Student: The target is a transcriptional regulator, with this sequence: MFKTDAIKYFGNLTKLAEAAGVKLPSASAWGDLIPERRAARLDRVTNGALRYDPVLYQRHNDTRG

The starting nanobody is: EVQLVESGGGLVQPGGSLRLSCAASGFDFEYFDLSWVRQAPGKGLEWIGRIYFGDYTEYNPSLKSLVTISRDNSKNTLYLQMNSLRAEDTATYYCARGDYDGDESPEGLEGLKYWGQGTTVTVSS

In silico complex, binder last:
């Protein structure tokens, strides 16, 4: 789940942070991807309008390169 | 590609003021945290502060009275205003963007991934 896509859905970062269950400074500090556990929560909260895609997170978990 | 380019460094007298700039590209500038960090010659990195969404700022408490961080989202440019400069403020100044993936806000240098080349400030009489 890309941070920019989630911001577009919620309209602002403050609403994204509330839906993800984190404080605004934490959501602002996120890089290009929303943390995987928060992405899964946002998929559920939005009834799949924001989709959790585990393929995006395989690069971080791929120890074989 | 994330790029950060600092400018505005130079020679300044003690007690003087200086504004540094950081030109940013390759990301959606206003939605990411940006930090200023400095490194005095032969010393470690010192986090100065950051600006985050909504233009809220956090500062290193030892530097808070001397610096102001701002940005212009229409120009993708981050600024550091420094006042009452002293010889110990001589350093290379960097801007940096994070790639943080935690549930709490980062502290100091935590999560900083993308760095500019730095701009050098020399405070000397």
């Amino acid at each position: 789940m890309f941070k920019t896509d989630a911001i577009k859905y919620f309209g602002n970062l403050t609403k994204l942070a509330e839906a993800a269950g984190v404080k605004l400074p934490s959501a602002s500090a996120w890089g290009d991807l929303i943390p995987e556990r928060r992405a899964a929560r946002l998929d559920r909260v939005t009834n799949g309008a924001l989709r959790y895609d585990p393929v995006l997170y395989q690069r971080h978990n791929d120890t074989r390169g | 590609e994330v790029q950060l380019v600092e400018s505005g460094g130079g020679l300044v007298q003690p007690g003087g003021s200086l504004r540094l700039s950081c030109a940013a590209s390759g990301f959606d500038f206003e939605y990411f945290d940006l930090s200023w960090v400095r490194q005095a010659p032969g010393k470690g990195l010192e986090w100065i502060g950051r600006i985050y969404f909504g233009d809220y700022t956090e500062y290193n408490p030892s530097l808070k009275s001397l610096v102001t961080i701002s940005r212009d989202n229409s120009k993708n440019t981050l600024y550091l205003q420094m006042n009452s400069l002293r010889a110990e403020d001589t350093a290379t100044y960097y801007c940096a963007r994070g790639d943080y993936d935690g549930d709490e806000s980062p502290e100091g240098l935590e999560g900083l991934k993308y760095w500019g080349q730095g701009t050098t400030v020399t405070v000397s009489s």

Tutor: Every structure and binding outcome here is predicted by computation rather than measured.

Student: Is the D103W mutant predicted to bind worse than the starting sequence?

Tutor: Yes, worse. The binder's Asp103, in CDR3, forms a salt bridge with target Arg38 and a backbone hydrogen bond to target Ser26. The mutant cannot be placed reliably, but losing the charge pair is a plausible cause. Asp103 stays.

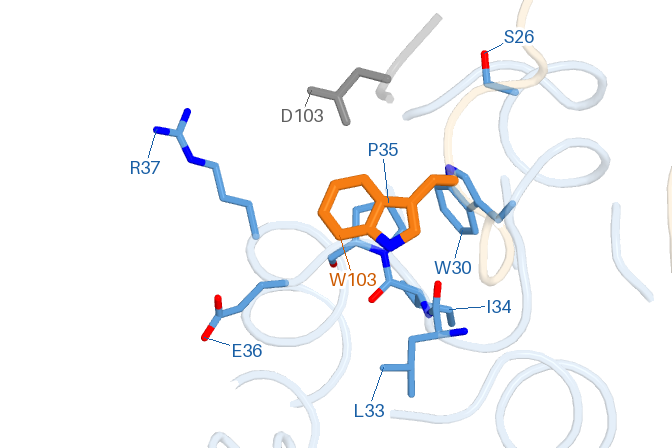
D103W laid onto the earlier pose near target Ser26, Trp30, Pro35 and Arg37, with the old side chain gray, the new one orange and target residues blue. Throughout, dashed lines are the polar contacts of just the one model drawn; the text goes by what most predictions agree on, which may be fewer bonds.

Student: Is Y100F predicted to be the better binder?

Tutor: No, comparable, so Tyr100 stays. Either ring at this CDR3 position rests on target Ala29, suggesting the hydroxyl adds little. The backbone hydrogen bond to target Gly31 survives, while the one to Ala29 goes.

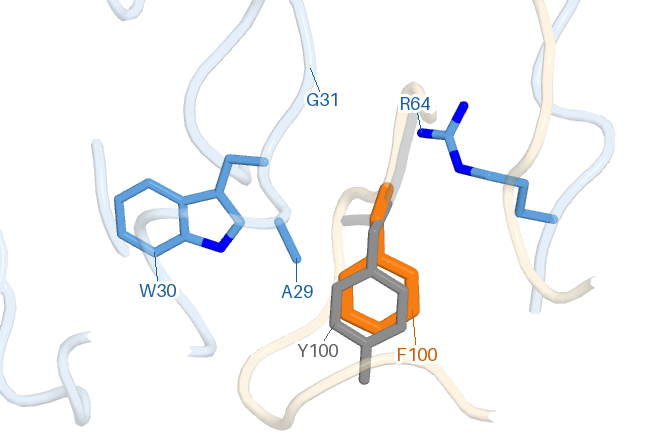
Y100F beside target Ala29, Trp30 and Gly31.

Student: How does Y52E bind compared with the parent sequence?

Tutor: More weakly, by prediction. Tyr52 in CDR2 lies against target Pro25 and Ser28, and aromatic rings pack well on proline. Glutamate offers a charge instead of that flat face, which may be why no dependable binding mode emerges.

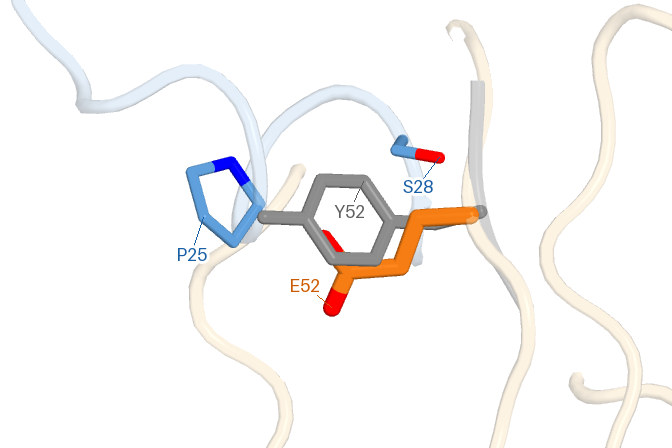
Y52E laid onto the earlier pose, with target Pro25 and Ser28.

Student: Is Y52S expected to bind worse than the parent sequence?

Tutor: Yes, worse, and its placement is again uncertain. Serine is neutral, so charge cannot be the whole story. It is probably too small to cover target Pro25 as tyrosine does.

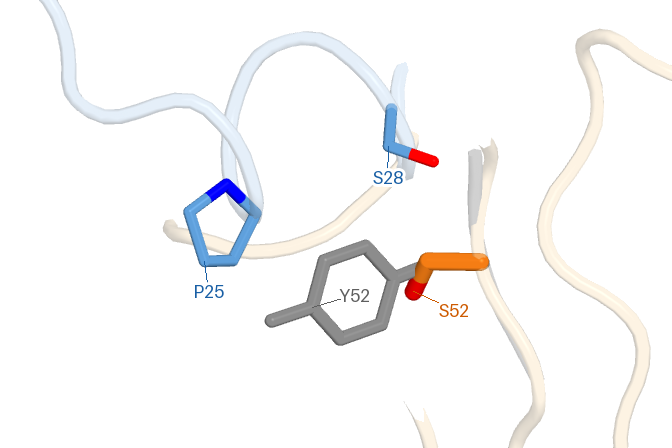
Y52S laid onto the earlier pose, with target Pro25 and Ser28.

Student: Is F53Y+S105E predicted to bind better?

Tutor: Yes, better, and it becomes the parent sequence. In CDR2, Tyr53 keeps phenylalanine's packing on target Leu13 and Leu24 and its backbone hydrogen bond to Ser28. In CDR3, Glu105 keeps the backbone bond to target Ser26 and, being longer than serine, also reaches Pro25. That may help, but neither mutation is tested alone.

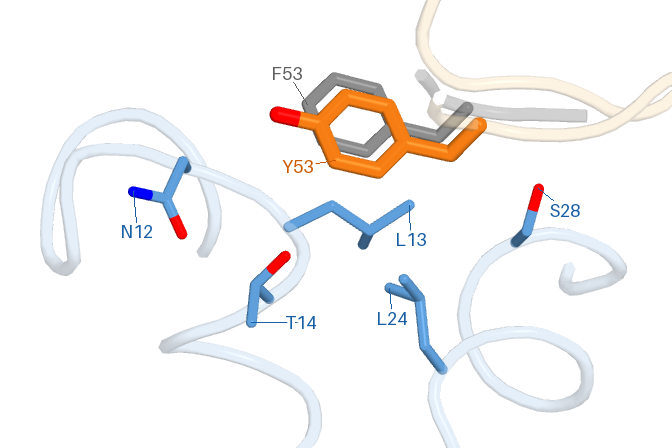
F53Y among target Leu13, Leu24 and Ser28.

Student: How does Y52N compare with this parent sequence?

Tutor: It is predicted to bind far more weakly. No trustworthy complex is available to inspect, but a short polar amide seems a poor substitute for the ring against target Pro25 and Ser28.

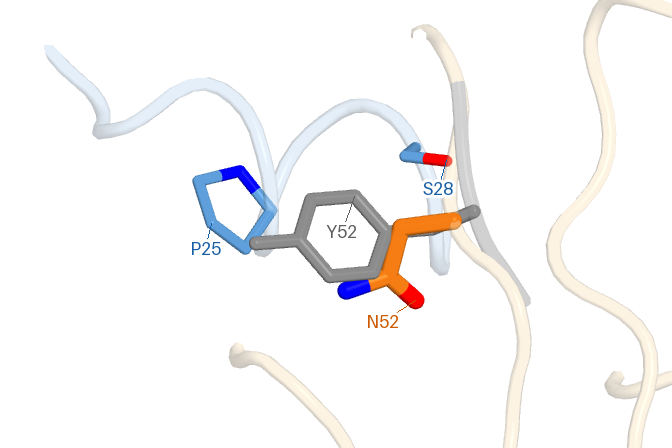
Y52N laid onto the earlier pose, with target Pro25 and Ser28.

Student: Is D33A expected to bind worse?

Tutor: No, better, and it is carried forward. In CDR1, Ala33 gives up aspartate's side-chain hydrogen bond and packing with target Ser28, but keeps the backbone bond to it and the contact with Ala29. The binder's Tyr56 now meets target Pro25 too. Perhaps burying a carboxylate costs more than its hydrogen bond repays.

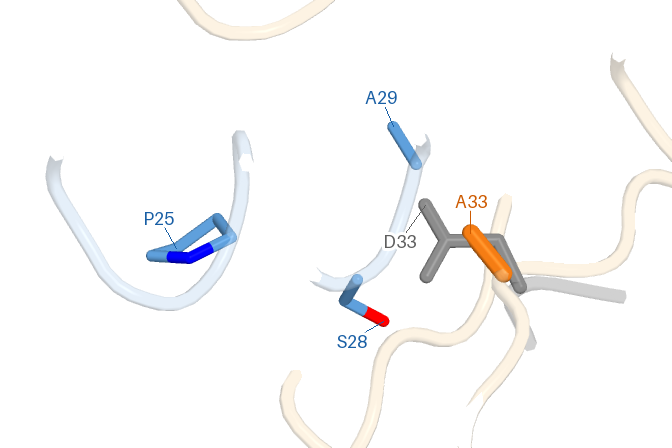
D33A beside target Pro25, Ser28 and Ala29.

Student: Is Y31R+Y100F predicted to be the better binder?

Tutor: No, worse, and the contacts don't explain it. Arg31 in CDR1 still touches target Ile7 and Leu13 and bonds to Lys3 through its backbone, while Phe100 keeps tyrosine's contacts. Since Y100F alone is neutral in the starting sequence, arginine is the likelier cause, possibly through its positive charge near target Lys3.

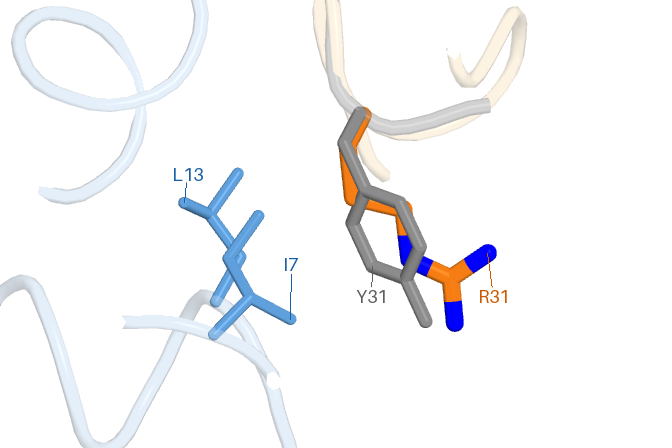
Y31R beside target Ile7 and Leu13.

Student: Describe how G98L binds relative to the parent sequence.

Tutor: About equally in the prediction, so it isn't kept. Gly98 in CDR3 only grazes target Gly31, whereas leucine packs against target Ala29. The binder's Asp99 and Tyr100 also gain hydrogen bonds to the target backbone, yet these additions bring no clear advantage.

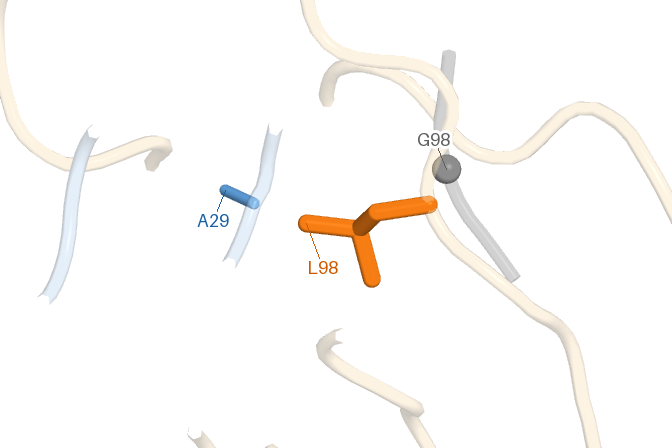
G98L beside target Ala29.

Student: Is A33S+E105Y predicted to bind worse?

Tutor: No, they're comparable, and the parent sequence stands. The binder's Ser33, still small, makes alanine's contacts. Tyr105 stays against target Pro25 but loses the backbone bond to Ser26. Binder Tyr56 also leaves Pro25, and binder Tyr114 loses a hydrogen bond to target Asp32, with no evident net cost.

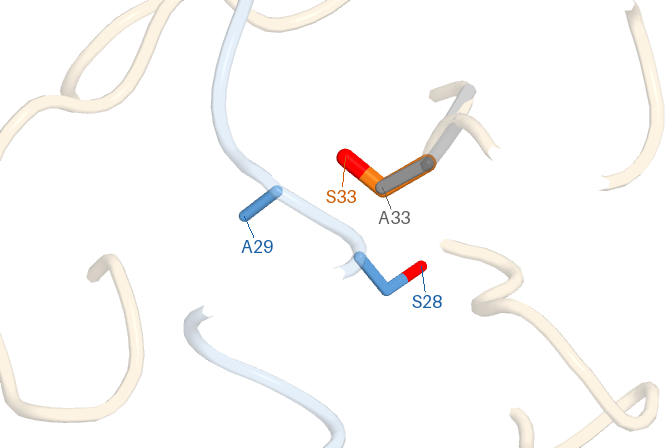
A33S beside target Ser28 and Ala29.

Student: Is Y31L+Y100V expected to bind better?

Tutor: No, worse. The binder's Leu31 holds target Lys3 and Ile7 but no longer reaches Leu13. Val100 loses target Trp30, and its backbone bond shifts from target Gly31 to Ala29. Binder Tyr114 also lets go of target Asp32. Reduced packing from the smaller side chains may matter, though neither mutation can be singled out.

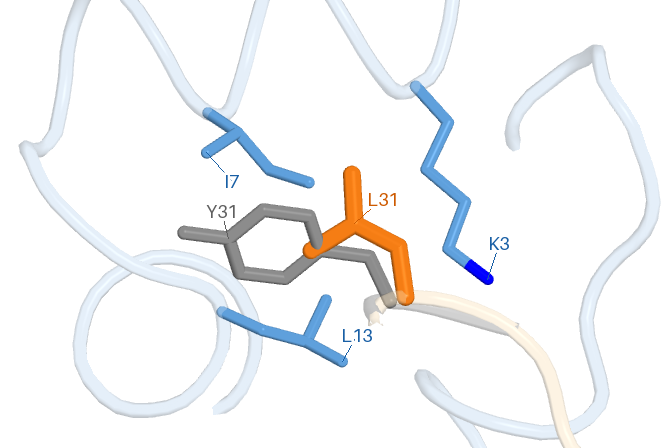
Y31L beside target Lys3, Ile7 and Leu13.

Student: How does F32Y+G102R compare with the parent sequence?

Tutor: Its predicted binding is much the same, so neither mutation is kept. In CDR1, Tyr32 still lies on target Lys3 and Gly31 and adds a hydrogen bond to target Asp32. In CDR3, Arg102 retains the backbone bond to target Trp30. Any gain may be offset as binder Tyr114 loses target Asp32 and binder Asp101 loses target Pro35.

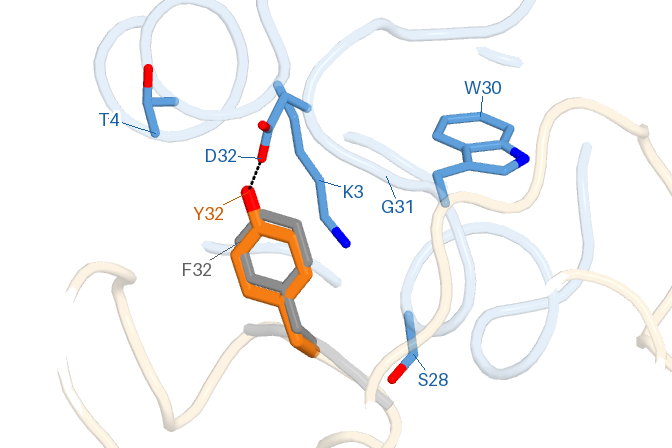
F32Y among target Lys3, Gly31 and Asp32.

Student: Is Y31Q+G98S predicted to bind worse?

Tutor: No, better, and it becomes the parent sequence. The binder's Gln31 keeps target Lys3 and Ile7, though it loses Leu13. Ser98 packs against target Ala29, and binder Tyr100 gains a backbone bond to that residue. A closer fit there may help, but G98L makes similar contacts without benefit, so the credit belongs to the pair.

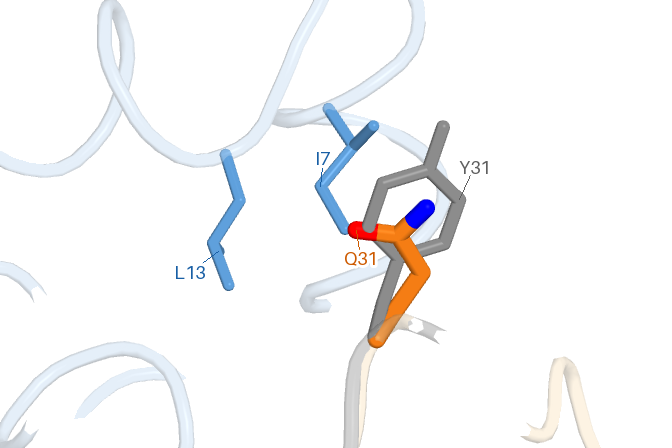
Y31Q beside target Ile7 and Leu13.

Student: Is Q31Y+S98I predicted to be the better binder?

Tutor: No, comparable, so Gln31 and Ser98 stay. Tyrosine regains target Leu13, isoleucine touches target Ala29 as serine does, and binder Tyr100 loses target Trp30. Glutamine therefore doesn't appear essential, at least with isoleucine at 98.

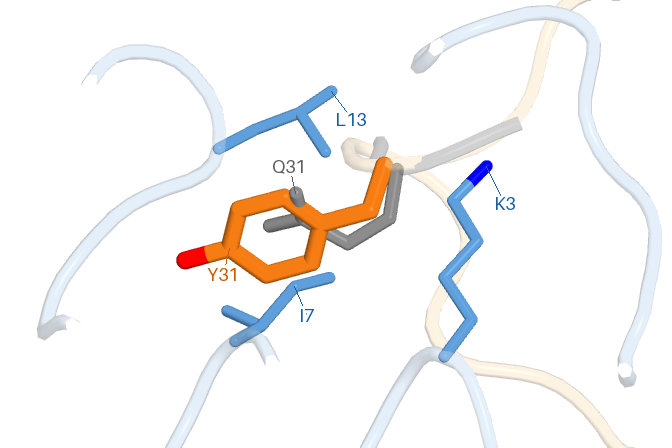
Q31Y beside target Lys3, Ile7 and Leu13.

Student: Describe how G102R binds on its own.

Tutor: It is predicted to bind much as the parent sequence does, and isn't adopted. Binder Tyr100 loses its packing on target Trp30, but position 102 keeps its hydrogen bond to that residue. The bond uses the binder's backbone, which may explain why a long side chain changes little.

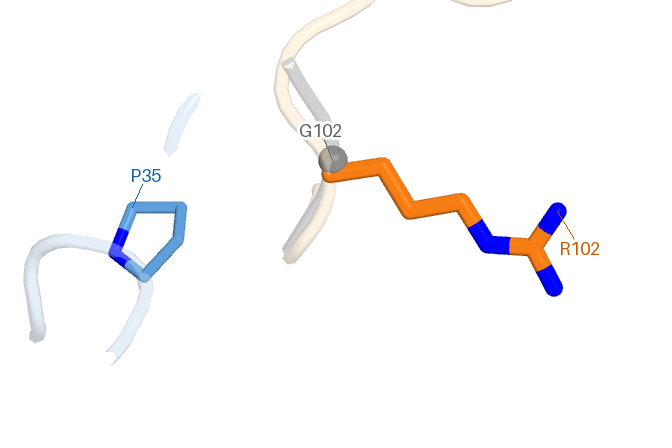
G102R near target Pro35.

Student: Is Y52W+G102Y expected to bind worse?

Tutor: Yes, far worse. Trp52 still touches target Pro25 and Ser28, and Tyr102 keeps the backbone bond to target Trp30. However, binder Tyr56 loses Pro25 and binder Tyr100 loses Trp30. Both losses also occur in neutral mutants, so they hardly explain the size of the drop. Given position 52's sensitivity, I suspect the bulkier tryptophan, but Tyr102 could contribute.

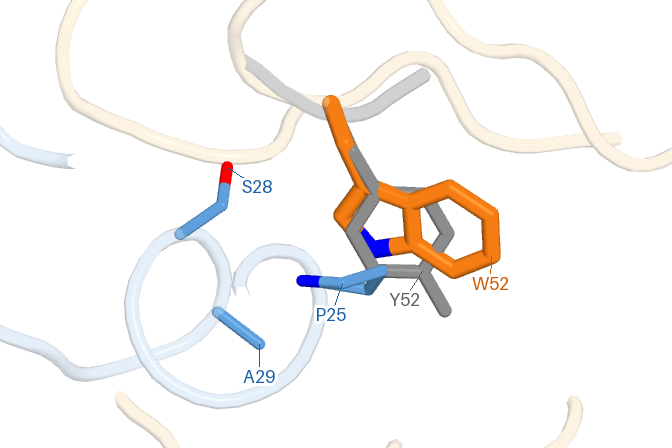
Y52W beside target Pro25, Ser28 and Ala29.

Student: Is Y52V predicted to bind better?

Tutor: No, worse. Valine touches target Ser28, but both it and binder Tyr56 lose Pro25. Elsewhere, binder Ala33 gains contact with Ser28, while binder Asp99 loses both a hydrogen bond and a like-charge approach to target Asp32. Hydrophobicity alone seems insufficient without the ring's reach.

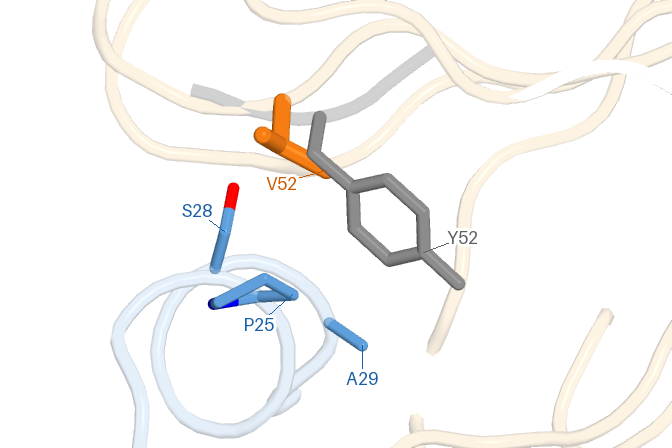
Y52V beside target Pro25, Ser28 and Ala29.

Student: How does G102L compare with the parent sequence?

Tutor: Its modelled binding is about equal, so Gly102 stays. As with arginine, the backbone bond to target Trp30 persists while binder Tyr100 slips off that residue. The position appears to tolerate a charged or an aliphatic side chain without profiting from either.

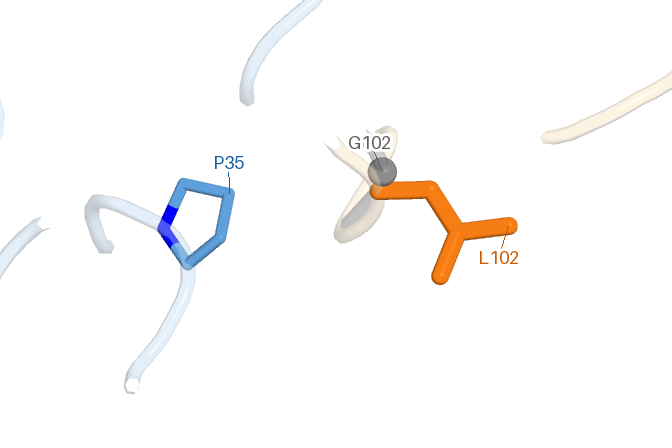
G102L near target Pro35.

Student: Is S98V predicted to bind worse?

Tutor: No, better, and it is kept. Like serine, the binder's Val98 sits against target Ala29, while binder Tyr100 loses target Trp30, so no new contact explains the gain. A compact nonpolar side chain may suit alanine's methyl group better than serine does, and fit more neatly than leucine or isoleucine.

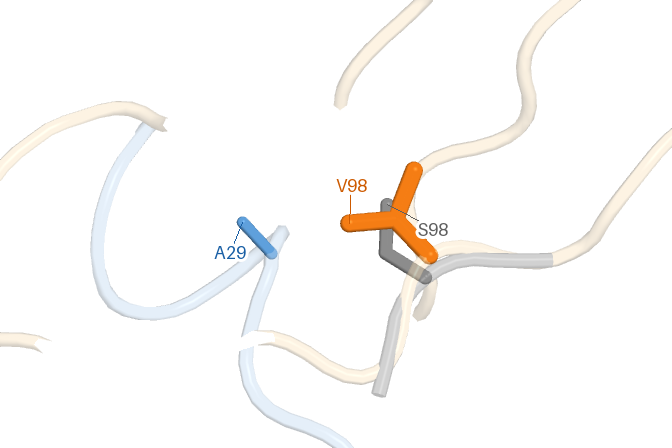
S98V beside target Ala29.

Student: Which sequence is best overall?

Tutor: The one carrying Y31Q+D33A+F53Y+G98V+S105E relative to the start. It is predicted to bind far better than the starting nanobody, with a confidently modelled interface: EVQLVESGGGLVQPGGSLRLSCAASGFDFEQFALSWVRQAPGKGLEWIGRIYYGDYTEYNPSLKSLVTISRDNSKNTLYLQMNSLRAEDTATYYCARVDYDGDEEPEGLEGLKYWGQGTTVTVSS

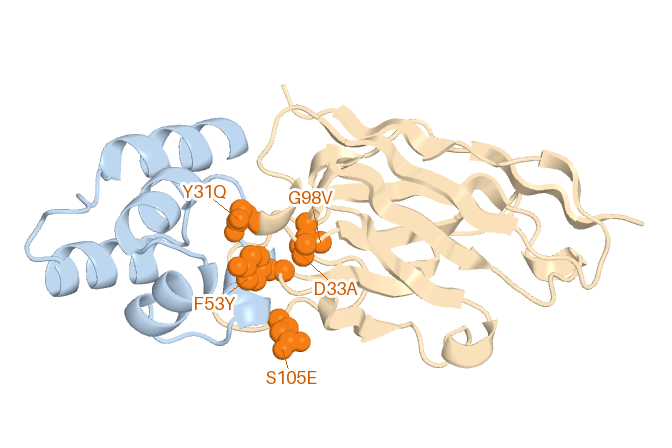
The final complex, with the target pale blue, the binder pale orange and side chains that differ from the start as orange spheres.

Student: What does this target want from a binder?

Tutor: The predictions favor close packing and backbone hydrogen bonds along the target stretch from Leu24 to Asp32. In CDR2, they favor Tyr52 on target Pro25 and Ser28, with Tyr56 alongside and an aromatic residue at 53 against target Leu13 and Leu24. Around target Ala29, they prefer a small neutral residue at binder position 33, compact valine at 98 and probably a ring at 100. Salt bridges join binder Asp103 to target Arg38 and binder Arg97 to target Asp32, although Arg97 is never varied.

Binder position 102 accepts glycine, arginine or leucine. Glutamine or tyrosine at 31 and glutamate or tyrosine at 105 also appear acceptable, though only tested alongside other mutations. The predictions argue against replacing Tyr52, swapping Asp103 for tryptophan or restoring aspartate at 33. They also disfavor leucine at 31 together with valine at 100 and, less certainly, arginine at 31.